# Mutating a minibinder against PilT

The target was the twitching motility protein PilT from Clostridia.

Target sequence: MIQAIVGRKGSGKTKRLLDMANEALKVEHGHIVFVDDDKRYMYDLRHEIRFVDASEYMPKEHRSPDALVALLGGMLAADYDITLICVDAFHRLANADWENMASLFERLDALGSTHNCTFLLSISADSSELPDFILQYAV

Starting binder sequence: QPSERLRERLRELAAELGDESTAFVVSFLFQFDASEEAIRILASGFGMTDEQIERLIERVREVLQ

Computed backbone of the complex, before any changes:
Amino acid sequence: MIQAIVGRKGSGKTKRLLDMANEALKVEHGHIVFVDDDKRYMYDLRHEIRFVDASEYMPKEHRSPDALVALLGGMLAADYDITLICVDAFHRLANADWENMASLFERLDALGSTHNCTFLLSISADSSELPDFILQYAV
Amino acid sequence: QPSERLRERLRELAAELGDESTAFVVSFLFQFDASEEAIRILASGFGMTDEQIERLIERVREVLQ
């Protein structure tokens, strides 16, 4: 399952994502992973949540939808107890145009179904740039 | 978490193979107890060929002995 927090830069998406990750510890029976490209938010997470700095695996010049799917799929293959992966800066990590973003969401939806894992994504977009397919995932 | 000796051997492996994709896979091994399945998924998505992946798996097996 995919859930998306969508909004403009500065609209509080990262804070909302952090809050949702920390609250999920009360109900999730598995491990929670929080993926970001900025270590500044690491200390806002409960210690039970694993923080993953994506820049250690995907430096800016090597970011792609394929690399992002590989990182997330590799984590799920390495830890079968992961039930929630939160991804901040999703558009920046995917390094994809909006046309390729739809395919990426389909790939993540399939990956999540295979591993019984929810992806909770933060997506920065102006309303004029937001493609319609994203609305079905918006929370 | 891998021991410091294991981490050093994995760094040597990354240097020997000289490939950026290998370095990213090795960095993943520092944070996760990665199975061969996880390594194959990472390596494939990072653009490694099947031949490169099989060589990497062989070397990782040697390092983890």

All structures and binding outcomes described here were predicted by computation rather than measured.

## Step 1: E to H at position 20, D to I at 33, A to Y at 38, F to M at 46

Relative to the starting binder, these mutations seemed strongly to disfavor complex formation in the prediction, and were discarded. No reliable binding arrangement emerged. Originally, binder E20 had hydrogen-bonded to target H62, F46 had rested on target M58 and A67, and D33 had grazed target A78. Binder A38 had sat against target G74, A77 and A78, where tyrosine may have been too bulky, although it was not tested alone.

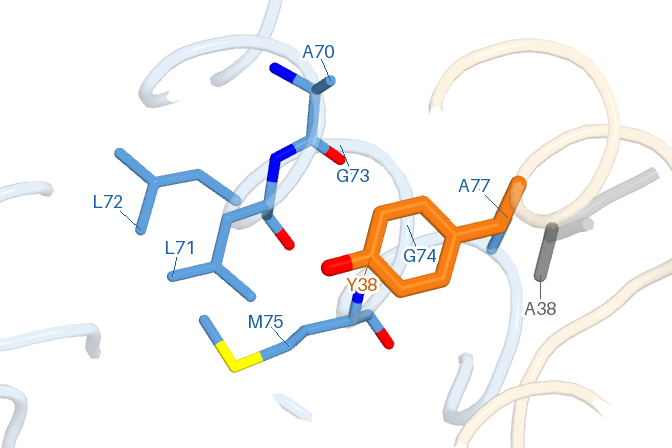
A to Y at position 38, overlaid on the earlier design near target G73, G74 and A77, with the old side chain gray, the new one orange and target residues blue. The close-ups each come from a single predicted structure, whose polar contacts are dashed; a bond that most other predictions lack is treated as absent in the text.

## Step 2: L to H at position 42

The predicted affinity conferred by this mutation exceeded that of the starting binder, and it was kept. Leucine, in the binder's third helix, had packed against target L71 and G74. Histidine retained the L71 contact and hydrogen-bonded to the backbone of target Y57, so a ring reaching toward Y57 may have helped. Neighboring contacts shifted too: binder F32 gained packing on target Y57, while binder Q31 lost its hydrogen bond to that residue.

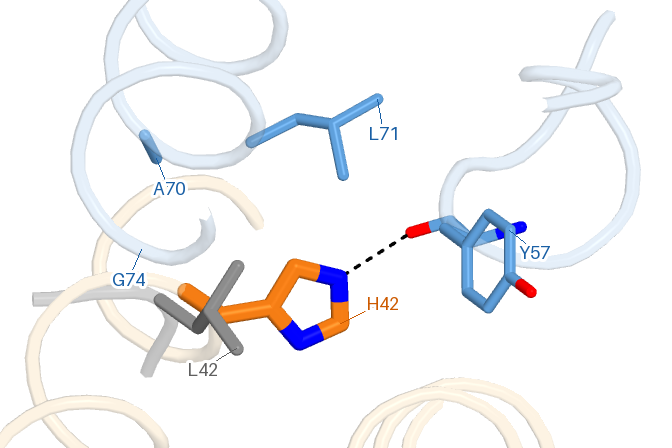
L to H at position 42, with target Y57, A70, L71 and G74.

## Step 3: L to V at position 17, S to N at 27, H to F at 42

With these mutations adopted, the target was predicted to be held more tightly, and the variant became the best design so far. Binder F42 gave up the histidine's hydrogen bond but packed against both target Y57 and L71, a natural setting for a nonpolar ring. Binder N27 replaced serine's packing on Y57 with a hydrogen bond to the backbone of target E56. Position 17 had no lasting target contact. The gain could not be assigned to any one mutation.

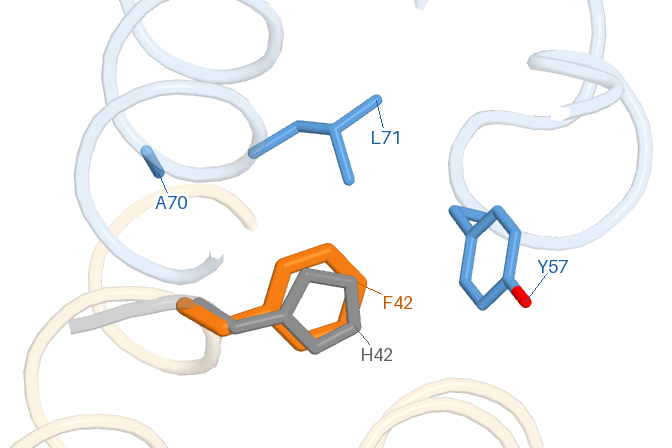
H to F at position 42, with target Y57, A70 and L71.

## Step 4: E to D at position 20, F to A at 24, Q to L at 31, F to L at 46

In this binder, these mutations sharply reduced predicted binding and were dropped. The complex could not be modelled with confidence. Alanine removed the ring that had covered target E56, Y57 and P59, while aspartate preserved a negative charge that had lain near target E61. Binder Q31 had hydrogen-bonded to target R50 through backbone, which leucine could in principle still do. Binder F46 had touched the target only lightly.

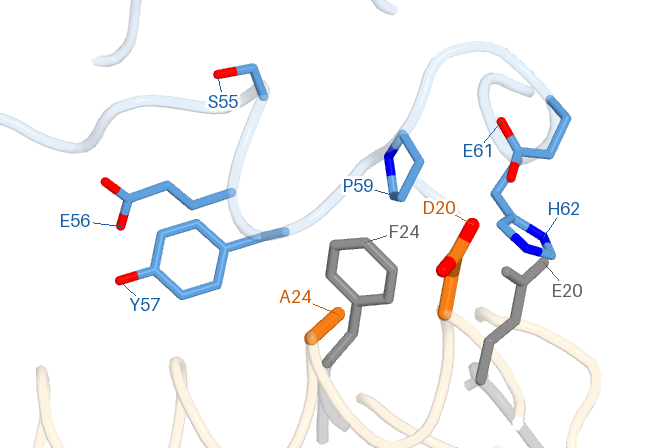
F to A at position 24 and E to D at 20, with target E56, Y57, P59 and E61.

## Step 5: F to L at position 24, N to D at 27, Q to F at 31, F to M at 42

Once these mutations were in the sequence, predicted affinity was much lower, so they were not retained. No dependable placement was found. Binder positions 24 and 42 both lost rings that had packed on target Y57, and Q31, also against Y57, became bulkier. Aspartate at 27 may have been repelled by target E56, whose backbone had accepted asparagine's hydrogen bond.

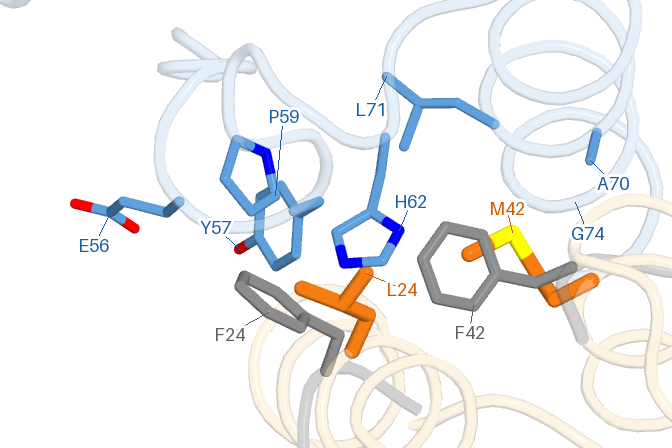
F to L at position 24 and F to M at 42, with target Y57, P59 and L71.

## Step 6: F to L at position 24, E to L at 37, I to S at 41, S to E at 44

Relative to the best design so far, this set was predicted to disfavor complex formation heavily and was set aside. Its position on the target was uncertain. Besides binder F24, it replaced I41, which had covered target G73 and G74. Glycines leave a helix surface open to a nonpolar partner, and small, polar serine probably covered it poorly. Binder E37 had made no persistent contact, and S44 had only brushed target A70.

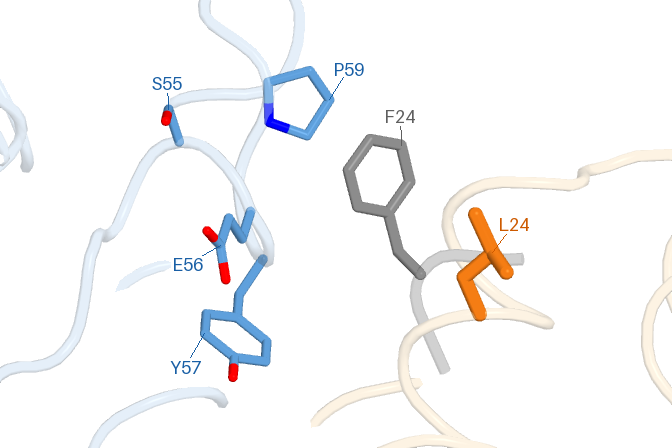
F to L at position 24, overlaid on the earlier design near target E56, Y57 and P59.

## Step 7: F to L at position 46

The predicted affinity conferred by this mutation trailed that of the best design so far by a wide margin, and phenylalanine stayed. The binder's ring had only skimmed target Y57, P59 and H62, whereas leucine packed on target A67. Binder F42 gained contact with target A70, and I41 lost target G74. These modest shifts did not explain so large a drop.

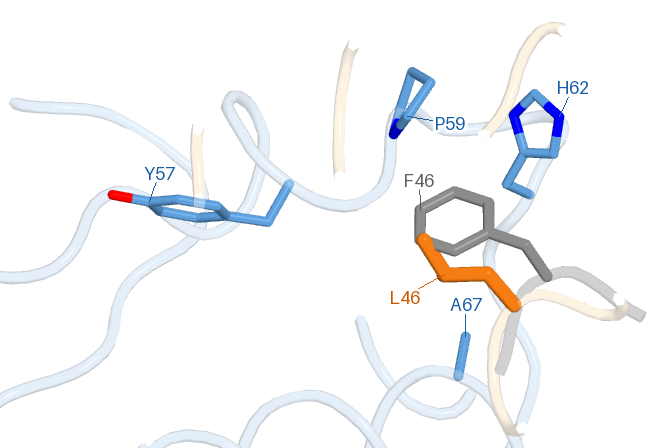
F to L at position 46, with target Y57, P59, H62 and A67.

## Step 8: E to N at position 20, F to V at 42, S to A at 44

With these mutations adopted, the target was expected to be held far more weakly, and they were rejected. The model settled on no trustworthy complex. Asparagine removed the binder's like charge near target E61, and alanine changed a marginal contact with target A70. Valine was a plausible culprit, perhaps too short to span target Y57 and L71 as binder F42 had.

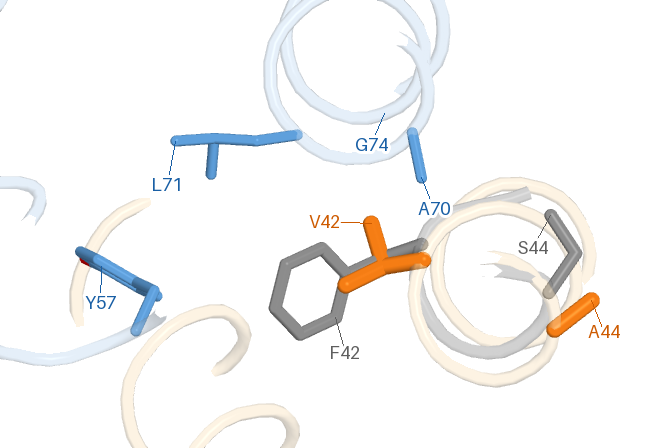
F to V at position 42 and S to A at 44, with target Y57, A70 and L71.

## Step 9: F to Y at position 28

In this binder, the mutation greatly reduced predicted binding and was not kept. No convincing complex remained. F28, in the binder's second helix, had nestled among target Y57, L71, G74 and M75. Tyrosine adds only a hydroxyl, so this largely nonpolar site probably lacked either room or a hydrogen-bonding partner for it.

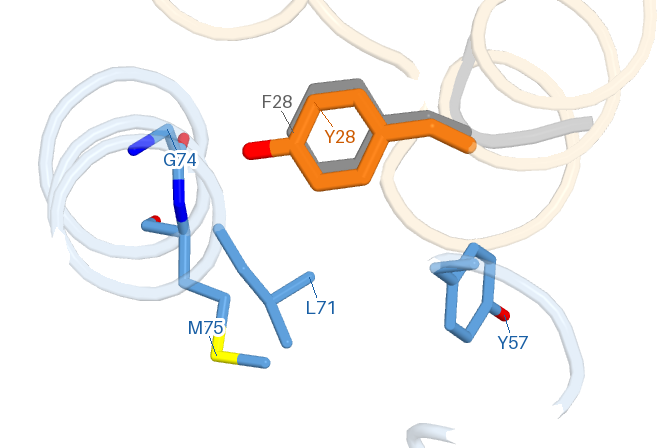
F to Y at position 28, with target Y57, L71, G74 and M75.

## Step 10: Q to M at position 31, F to I at 32, A to S at 34, F to M at 42

Once these mutations were present, predicted affinity was far lower, and the best design so far stood. The variant could not be reliably placed. Binder F32 had stretched across target R50, V52, Y57 and M75, a broad surface that isoleucine may have covered less well. However, binder F42 lost its ring too, Q31 changed beside target R50, and A34 changed near target A78, leaving the cause unresolved.

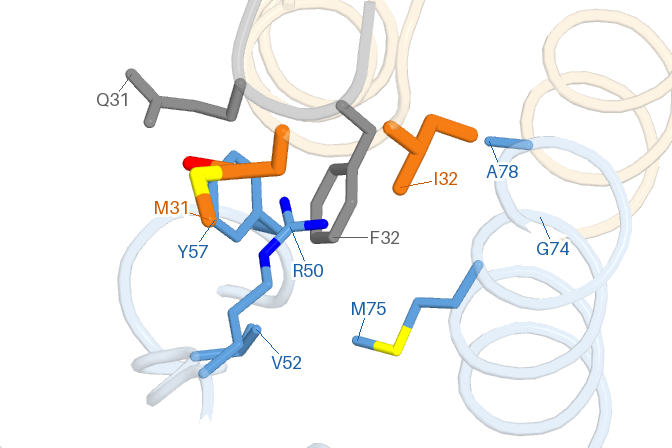
F to I at position 32 and Q to M at 31, with target R50, V52, Y57 and M75.

## Step 11: F to I at position 24, L to V at 29, F to L at 30, E to A at 58

Relative to the best design so far, these mutations seemed to favor the modelled complex, and all were carried forward. Binder I24 still packed on target Y57 and P59, though no longer on E56, so a ring was apparently unnecessary there. Binder N27 lost its hydrogen bond to target E56. The other mutated positions had no sustained target contact before or after, and the contacts did not account for the improvement.

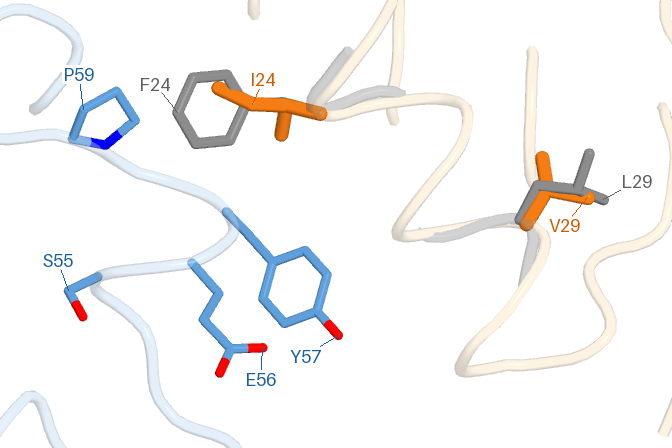
F to I at position 24 and L to V at 29, with target E56, Y57 and P59.

## Step 12: P to F at position 2

The predicted affinity conferred by this mutation roughly equalled that of the best design so far, which was left as it was. Neither residue, in a loop at the start of the binder, engaged the target steadily.

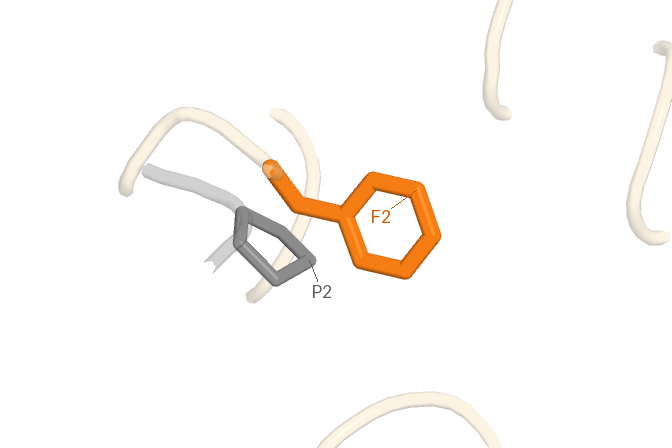
P to F at position 2, with no target residue near enough to draw.

## Step 13: I to L at position 24, A to M at 34, F to Y at 46

With these mutations adopted, the target was predicted to be held much more weakly, and they were abandoned. Binder L24 kept target Y57 and P59 and added H62. Binder Y46 kept packing on H62, reached target A67 and hydrogen-bonded to the Y57 backbone, while M34 lost a faint contact with target A78. Binder E20 and N27 also regained hydrogen bonds. The richer contacts offered no explanation for the loss.

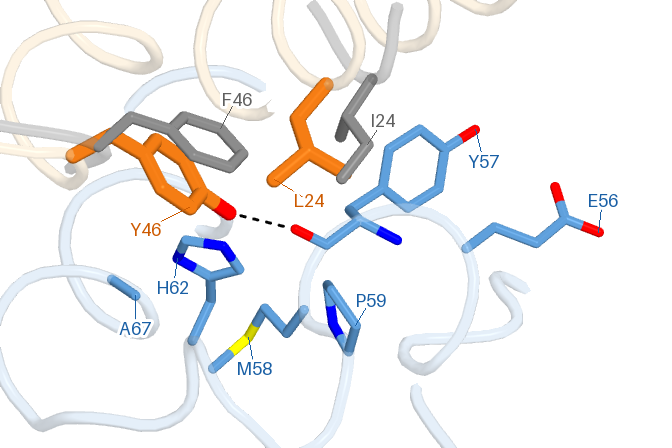
I to L at position 24 and F to Y at 46, with target Y57, P59, H62 and A67.

## Step 14: E to M at position 20, N to Y at 27, A to W at 38, G to M at 45

In this binder, these mutations cut predicted binding severely and were discarded. No credible arrangement was obtained. Binder A38 had lain against target A77 and A78, and the backbone of G45 had hydrogen-bonded to target H62. Large side chains at either close approach could have forced the proteins apart. The changes at binder positions 20 and 27, near target E61 and E56, may also have contributed.

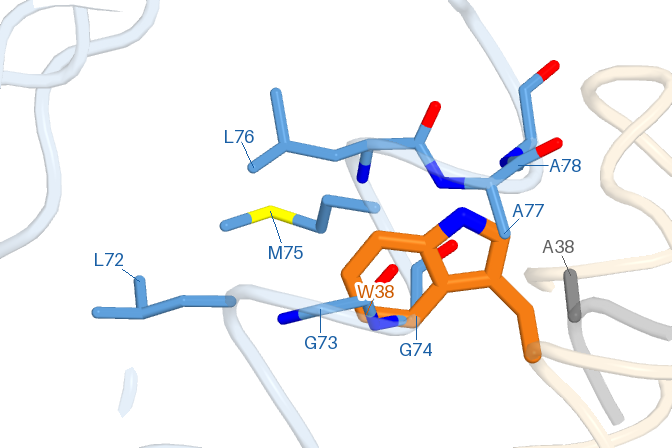
A to W at position 38, overlaid on the earlier design near target G74, A77 and A78.

## Step 15: T to E at position 22

Once this mutation was in the sequence, predicted affinity was higher, and it was retained. Neither side chain kept contact with the target, so any benefit was presumably indirect. Glutamate suits helices better than threonine and may have steadied the binder's second helix.

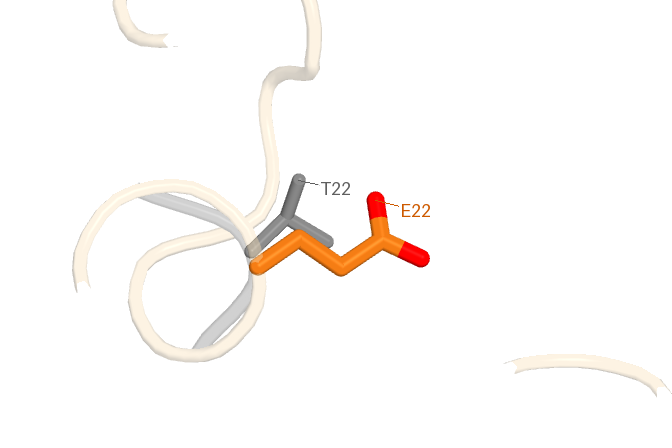
T to E at position 22, with no target residue near enough to draw.

## Step 16: Q to N at position 31, F to N at 32, E to D at 37, F to I at 42

Relative to the best design so far, this combination was predicted to disfavor complex formation markedly and was not adopted. Binder N31 traded the backbone bond with target R50 for hydrogen bonds to target E56 and Y57. Binder N32 bonded to R50 and Y57 but gave up phenylalanine's broad packing. Binder I42 retained target L71 but lost Y57, and D37 lost a slight contact with target Y80. The new polar contacts apparently did not repay the lost nonpolar coverage.

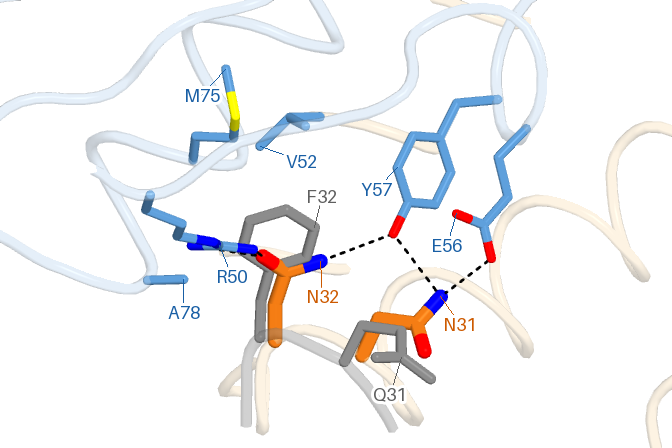
F to N at position 32 and Q to N at 31, with target R50, V52, E56 and Y57.

## The resulting design and the target's preferences

The best design overall came from step 15 and carried V17, E22, I24, N27, V29, L30, F42 and A58. Its interface was modelled confidently, and its predicted binding was far better than that of the starting binder.

Final binder sequence: QPSERLRERLRELAAEVGDESEAIVVNFVLQFDASEEAIRIFASGFGMTDEQIERLIARVREVLQ

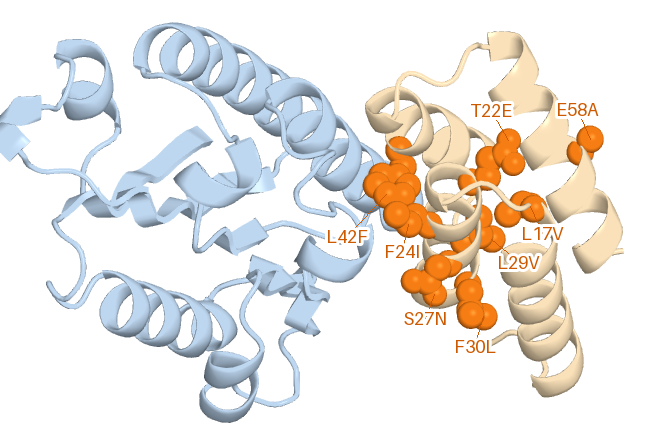
The whole final complex, with the target pale blue, the binder pale orange and side chains differing from the start as orange spheres.

The predictions favored nonpolar coverage of target Y57 and the helix bearing L71, G74 and M75. Binder F28, F32 and F42 carried this core, with I24 over target Y57 and P59, I41 over target G73 and G74, and Q31 making a backbone hydrogen bond to target R50. Binder F46 was best preserved despite its modest contact near target H62. Small residues seemed suitable at binder positions 38 and 45, although larger ones were tried only in combinations.

The clearest changes to avoid were tyrosine at binder position 28 and leucine at 46, each predicted to be very costly alone. More tentatively, the predictions argued against shrinking the rings at 32 and 42, or trading their packing for hydrogen bonds, while glutamate at 22 suggested that positions outside the interface also deserved attention.